Client: How does a binder grip a site that mixes an acidic loop with oily side chains and arginines? My target is an XRE family transcriptional regulator from Bacillota.

Target sequence: MNRIHMELVQTIYDYGEYYWMIDGRPIVRYLNEAVSAGACPRLEVFGSLEGLLPAWTGELVWKAENRFIWEMVDSSEDLNVPVLVCEDDCDLSCIVIMAKIRKEPDTVYWDSLGVLSLENQDFRMEKQSGILCLEAYSDQDWEEYGDNIACEQFDSPEYRKWVSEHWDEELIRRRRNYTKPYMQREENITWICSPLWQFERKEYERMVEDYRKVYEDRMGRD

Starting nanobody: QVQLVESGGGLVQPGGSLRLSCAASGRHFAASIFNWVRQPPGKGLEWVSGISHYTGKTTYADSVEGRFTIIRDNDKKMVYLQMTSLKTEDTAVYYCAKGSIEFFFAGKGYEGQGTQVTVSS

Folding the sequences together gives this model.
């Protein structure tokens, strides 16, 4: 059984943040070792990984993305879940490190760590997944925006007004309808290492609750 | 934080060419997605082109496909829009945007001050 806990670590950028410690080592150390061994030459071009932002602490710029991530963290499903993101943007649009997580009654597995392949994303389809997903829109949304929401007039005054007033709702619909399925397709992740970590369920859930306390405290500030 | 500076606009005749430049800051330029958007006079914003991270899959609005080329240079931390066969309808302020383009449309994204392109006889 591997060990896992949350620990406050100073980054190379003079800020501290809560990182996963796995068998006494920061998660980024395992990533750096694999990249140094040639696992993903693309990540060498992206720059240092030591400053990446943990995705579970509630510090992503968009509240909807923080909630989206916690829907995945809390899921009983086997999912690929974001763990680290680009500290330049603090969102899901740049570097996104994924963990392949399997949950069984007594054991949680982190099979692999990988980087999400953003080049396969289709911005038009992403936008349409929030606007054109009829199940995501209320009857009132349809009354106010109707066919303008459903058409490709993305720069219309009506579209911009709706997005400006309902951004959190729009963004989380896009993450649920487009981004979550995208993250679950294996062709969209370049796996960097496969440590096959096994955590005792109770220890894992204590780690999750430590992150939840940080997340809830930070989301409540606003 | 991330800063974007557009340049390269100007006055050009129909059928002419221009290359717009976007200088971007940040620690992970090669990992970033970039877009060009434009605002024609008296009209709303419209998306022009996008490029994904690293070597970059490109996408284009129907109105510019075949005429415009988006290019990234990770070493120089630059994004370009090479425009050819320009039309009067291409007259607009052009903006470089980083990341999800809808943030830009909502007024909540990262963009520069823009650069004016005027296509006129």

Consultant: It has to cover the oily surfaces while giving buried polar groups a partner. Every structure and effect here comes from a computer model's assessment of the interface, not from measurement. Numbering runs sequentially along each chain, without an antibody scheme.

Initially, binder R27 and K98 form salt bridges with the target's acidic loop at D88 and D89. Binder A30 and A31 cover target F46, while binder E102 pairs with target R174.

Client: Is R27S with A106Y a gain-of-affinity change?

Consultant: No, predicted affinity falls, so the start remains the working design. Binder R27 had contacted target Y13 and D88, while A106 grazed target V163 and S164. The variant cannot be placed reliably. Losing the salt bridge or adding bulk could be responsible.

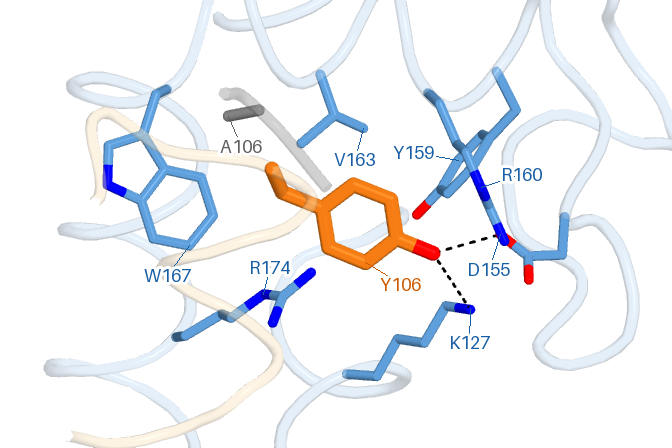
A106Y is shown near target V163, W167 and R174, with the old side chain gray, the new one orange and target residues blue. Here and below, any dashes link polar atoms that lie close in one sampled model; some don't hold up in repeat predictions, and the text doesn't count them.

Client: Will the target be bound less tightly after S52Y?

Consultant: No, about equally tightly in the prediction. Serine skims target L118 and E119, whereas tyrosine rests against F123. Elsewhere, binder Y54 gains a hydrogen bond to target R42 and binder A30 loses target F46. These changes may cancel, and the swap is not kept.

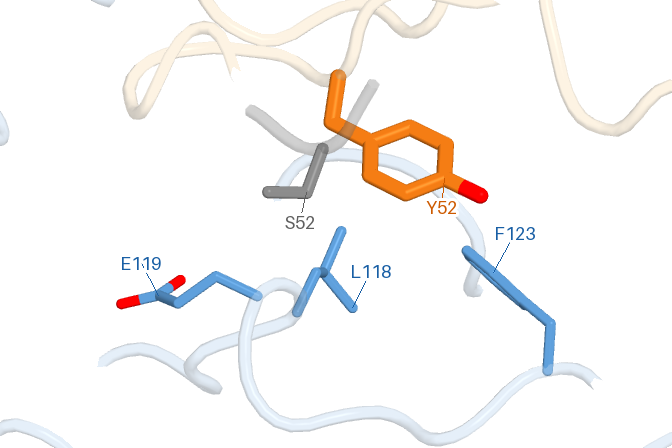
S52Y is shown with target L118, E119 and F123.

Client: Does F103Y undermine what the working design does well?

Consultant: No, it is predicted to build on it, and is carried forward. Phenylalanine lies against target W62, W167 and L171. Tyrosine keeps both tryptophans, trades L171 for D91 and hydrogen-bonds to R175. Its hydroxyl seems to suit the polar rim of this aromatic patch.

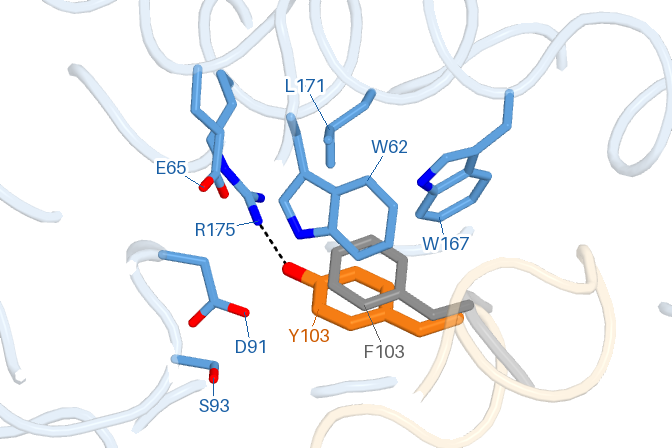
F103Y is shown with target W62, D91, W167 and R175.

Client: Does Y54F reduce the binder's affinity?

Consultant: Yes, computed affinity drops, so Y54 stays. Tyrosine contacts target F46, and phenylalanine adds R42 and L43, so the contacts don't explain the loss. The hydroxyl may be useful beside the charged R42.

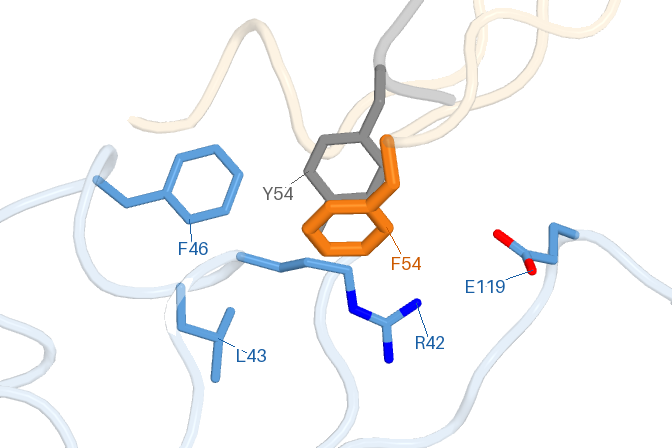
Y54F is shown with target R42, L43 and F46.

Client: Do S52H and A106H together bring a gain in affinity?

Consultant: No, they lower modelled affinity, and neither is kept. Binder H52 hydrogen-bonds to the backbone of target E119, which serine only brushed. Binder H106 retains alanine's contact with target W167 and adds V163. Burying polar histidines might cost more than these contacts return, but neither swap is isolated.

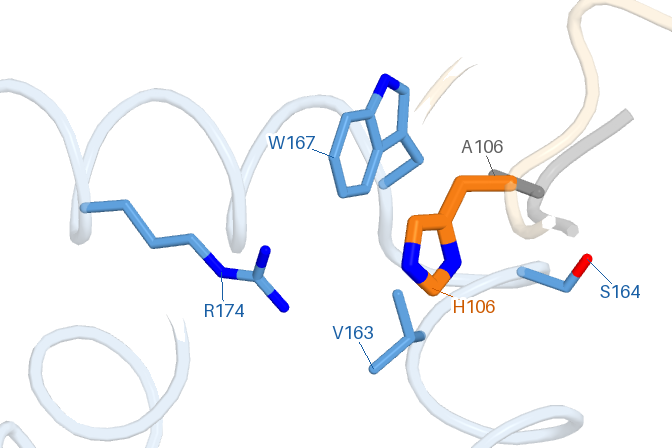
A106H is shown with target V163, S164 and W167.

Client: Will binding be looser after S100Y?

Consultant: No, it is predicted to be far tighter, and Y100 joins the working design. Serine had no consistent partner. Tyrosine nestles among target L92, S93, Q121, F123 and R175, hydrogen-bonding to Q121 and the L92 backbone. It appears to fill a vacant hollow while satisfying polar groups there.

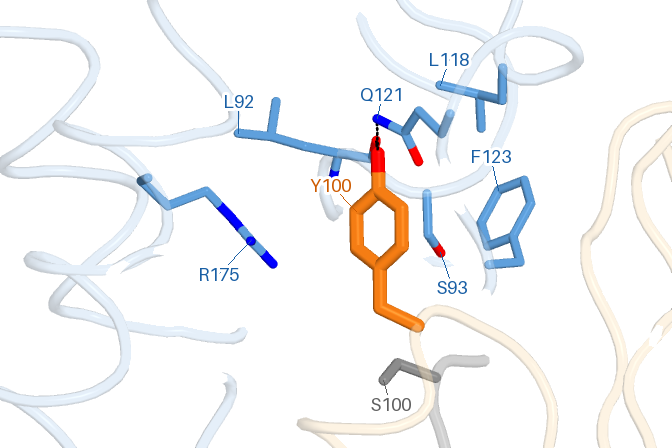
S100Y is shown with target L92, S93, Q121, F123 and R175.

Client: Does Y100T undermine the working design's hold?

Consultant: Yes, the predicted hold is much weaker, so Y100 stays. Threonine loses tyrosine's hydrogen bonds and only grazes target S93 and F123. The binder shifts, its I33 and H53 losing interactions with target L118, and its Y54 with target R42. A hydroxyl on so short a side chain probably cannot span the hollow.

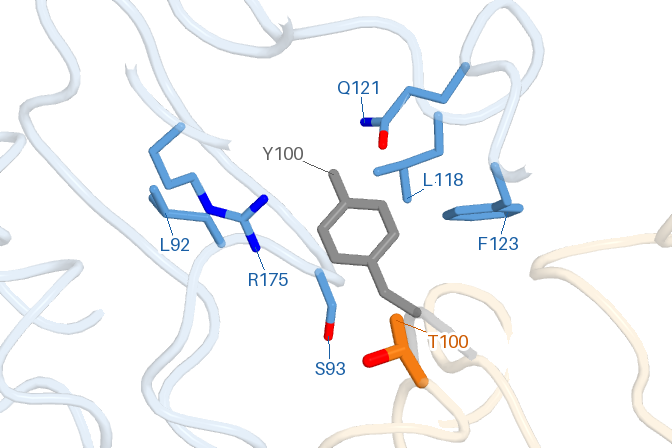
Y100T is shown with target L92, S93, Q121 and F123.

Client: Does F105L reduce affinity for the target?

Consultant: Yes, it reduces predicted affinity, and F105 is retained. Phenylalanine leans on target I131, while leucine loses that contact and scarcely reaches R160. Being hydrophobic seems insufficient here without the ring's reach or shape.

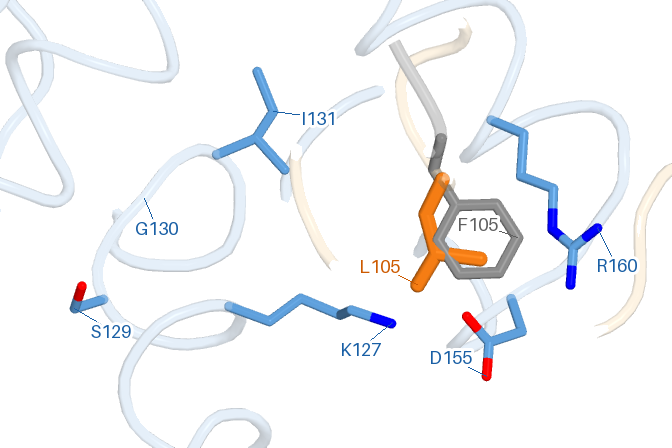
F105L is shown with target I131 and R160.

Client: Is Y103V a gain-of-affinity swap?

Consultant: No, computed affinity falls sharply, so Y103 stays. In the working design it contacts target W62, E65, D91 and S93, with hydrogen bonds to E65 and R175. Valine touches W62 and W167, but its side chain cannot hydrogen-bond, which likely matters. Binder Y100 also loses its packing against target Q121, although binder H53 gains contact with target E119.

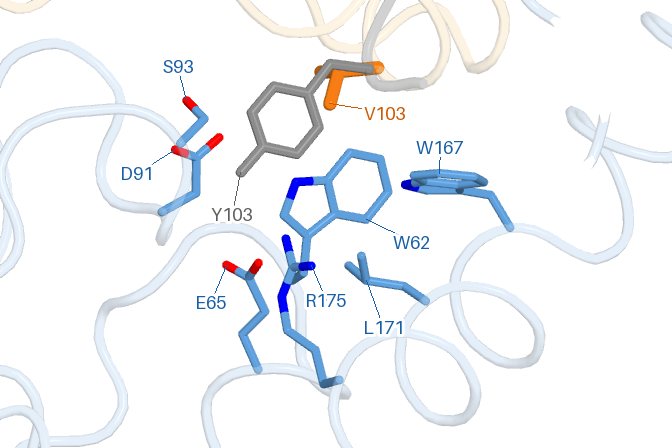
Y103V is shown with target W62, E65, W167 and R175.

Client: Will the target be held less tightly after S32F?

Consultant: Yes, less tightly as modelled, so S32 remains. Serine lightly touches target D89 and C94, while phenylalanine presses against D88 and C94. A bulky, oily ring may crowd the acidic loop or shield its charges from water.

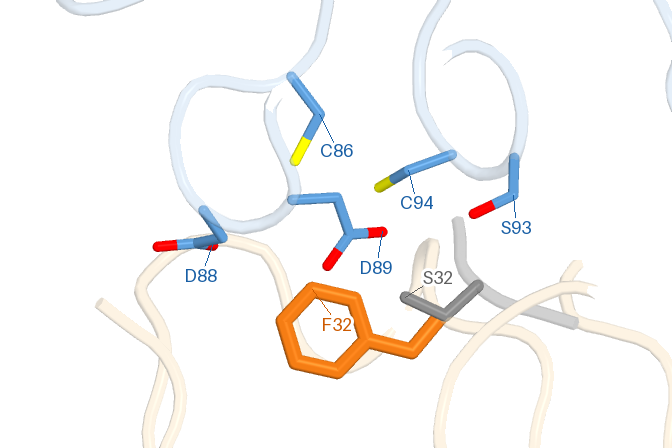
S32F is shown with target D88, D89 and C94.

Client: Does Y100Q with Y110M undercut the working design?

Consultant: Yes, predicted binding is far weaker, and both are dropped. Of Y100's partners, glutamine keeps only target F123. The binder shifts, its E102 gaining a hydrogen bond to target Y159 while its I33 and H53 lose interactions with target L118. Binder position 110 makes no lasting contact either way, so Y100Q is the likelier cause, though this pair cannot establish that.

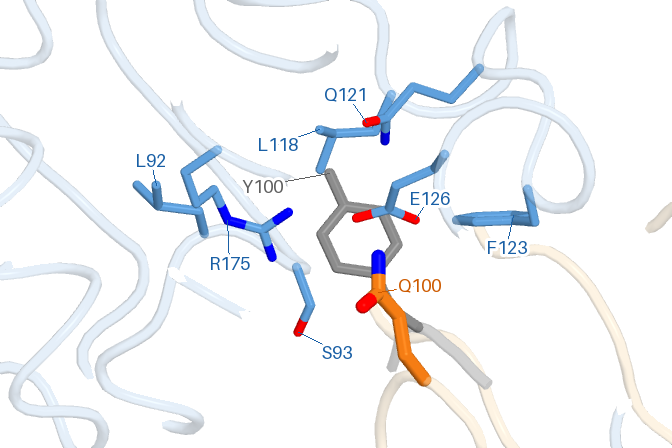
Y100Q is shown with target L92, Q121 and F123.

Client: Do H53Q and A106V reduce the binder's affinity?

Consultant: No, they raise predicted affinity, and both are carried forward. Binder Q53 gives up histidine's contact with target S117, keeps the hydrogen bond to the L118 backbone and adds one to the C94 backbone. Binder V106 touches target W62 as well as alanine's partner, W167. A flexible amide plausibly suits the backbone groups, and a small hydrophobe the tryptophans, but the credit cannot be divided.

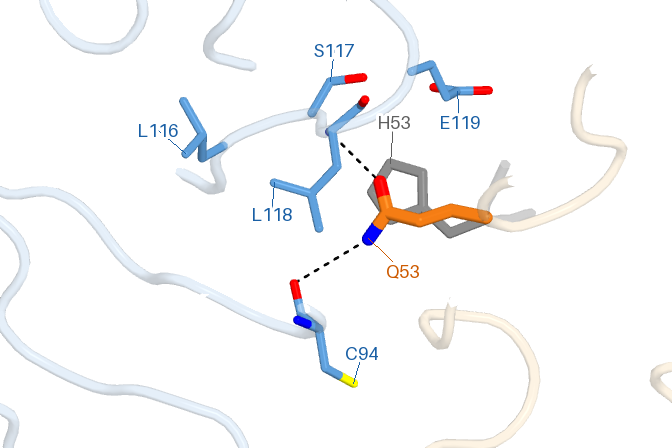
H53Q is shown with target C94, S117 and L118.

Client: On this background, is Y103V a gain-of-affinity swap?

Consultant: No, modelled affinity declines, and Y103 stays. Valine keeps target W62 but loses D91, W167 and the hydrogen bonds to E65 and R175. Binder F105 gains target F154, but binder R27 and Y100 lose hydrogen bonds to target S48 and Q121, respectively. Again the effect seems to spread beyond the swapped residue.

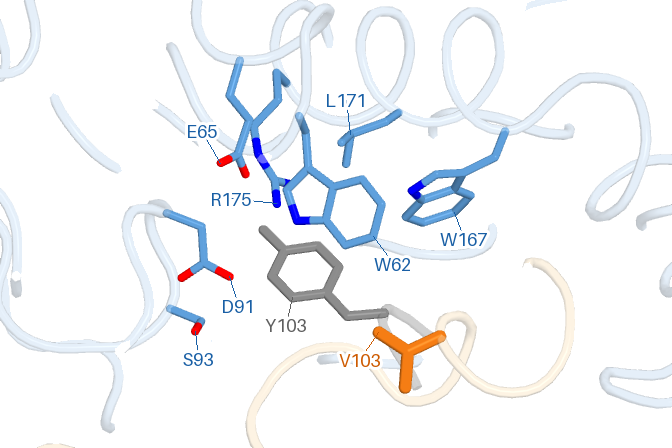
Y103V is shown with target W62, E65, D91, W167 and R175.

Client: Does A30F with E102V lower affinity?

Consultant: Yes, predicted affinity drops greatly, so neither is adopted. Binder F30 keeps alanine's contact with target F46 and adds V45. Binder V102 still meets target W167 but lacks glutamate's salt bridge to R174. The lost charge pair is a plausible cause, though bulk at position 30 could contribute.

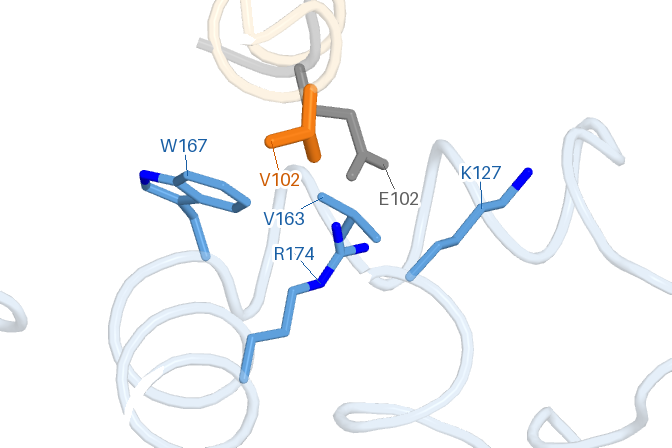
E102V is shown with target W167 and R174.

Client: Which design ranks highest overall?

Consultant: The one carrying H53Q, S100Y, F103Y and A106V. It is predicted to bind far better than the start, with a confidently modelled interface.

Its sequence: QVQLVESGGGLVQPGGSLRLSCAASGRHFAASIFNWVRQPPGKGLEWVSGISQYTGKTTYADSVEGRFTIIRDNDKKMVYLQMTSLKTEDTAVYYCAKGYIEYFFVGKGYEGQGTQVTVSS

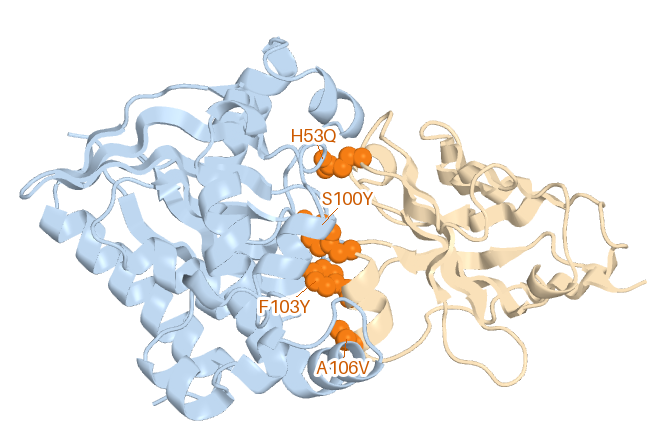
The final complex is shown with the target pale blue, the binder pale orange and side chains that differ from the start as orange spheres.

Client: What does this target want from a binder?

Consultant: The predictions most clearly favor tyrosines at binder positions 100 and 103, combining ring packing with hydrogen bonds: Y100 to target L92 and Q121, and Y103 to target E65 and R175. They also prefer binder Y54 over phenylalanine, F105 over leucine, and Q53 together with V106.

Around these, the favored design matches charges, with binder R27 and K98 facing the acidic loop and binder E102 facing target R174, while binder H28, A30 and A31 cover target F46. No variant isolates those contributions.

The predictions argue against small or nonaromatic replacements for the tyrosines at 100 and 103, and against a bulky hydrophobe at 32. Extra contact alone is a poor guide: they favor side chains whose reach and polarity both fit the surface they meet.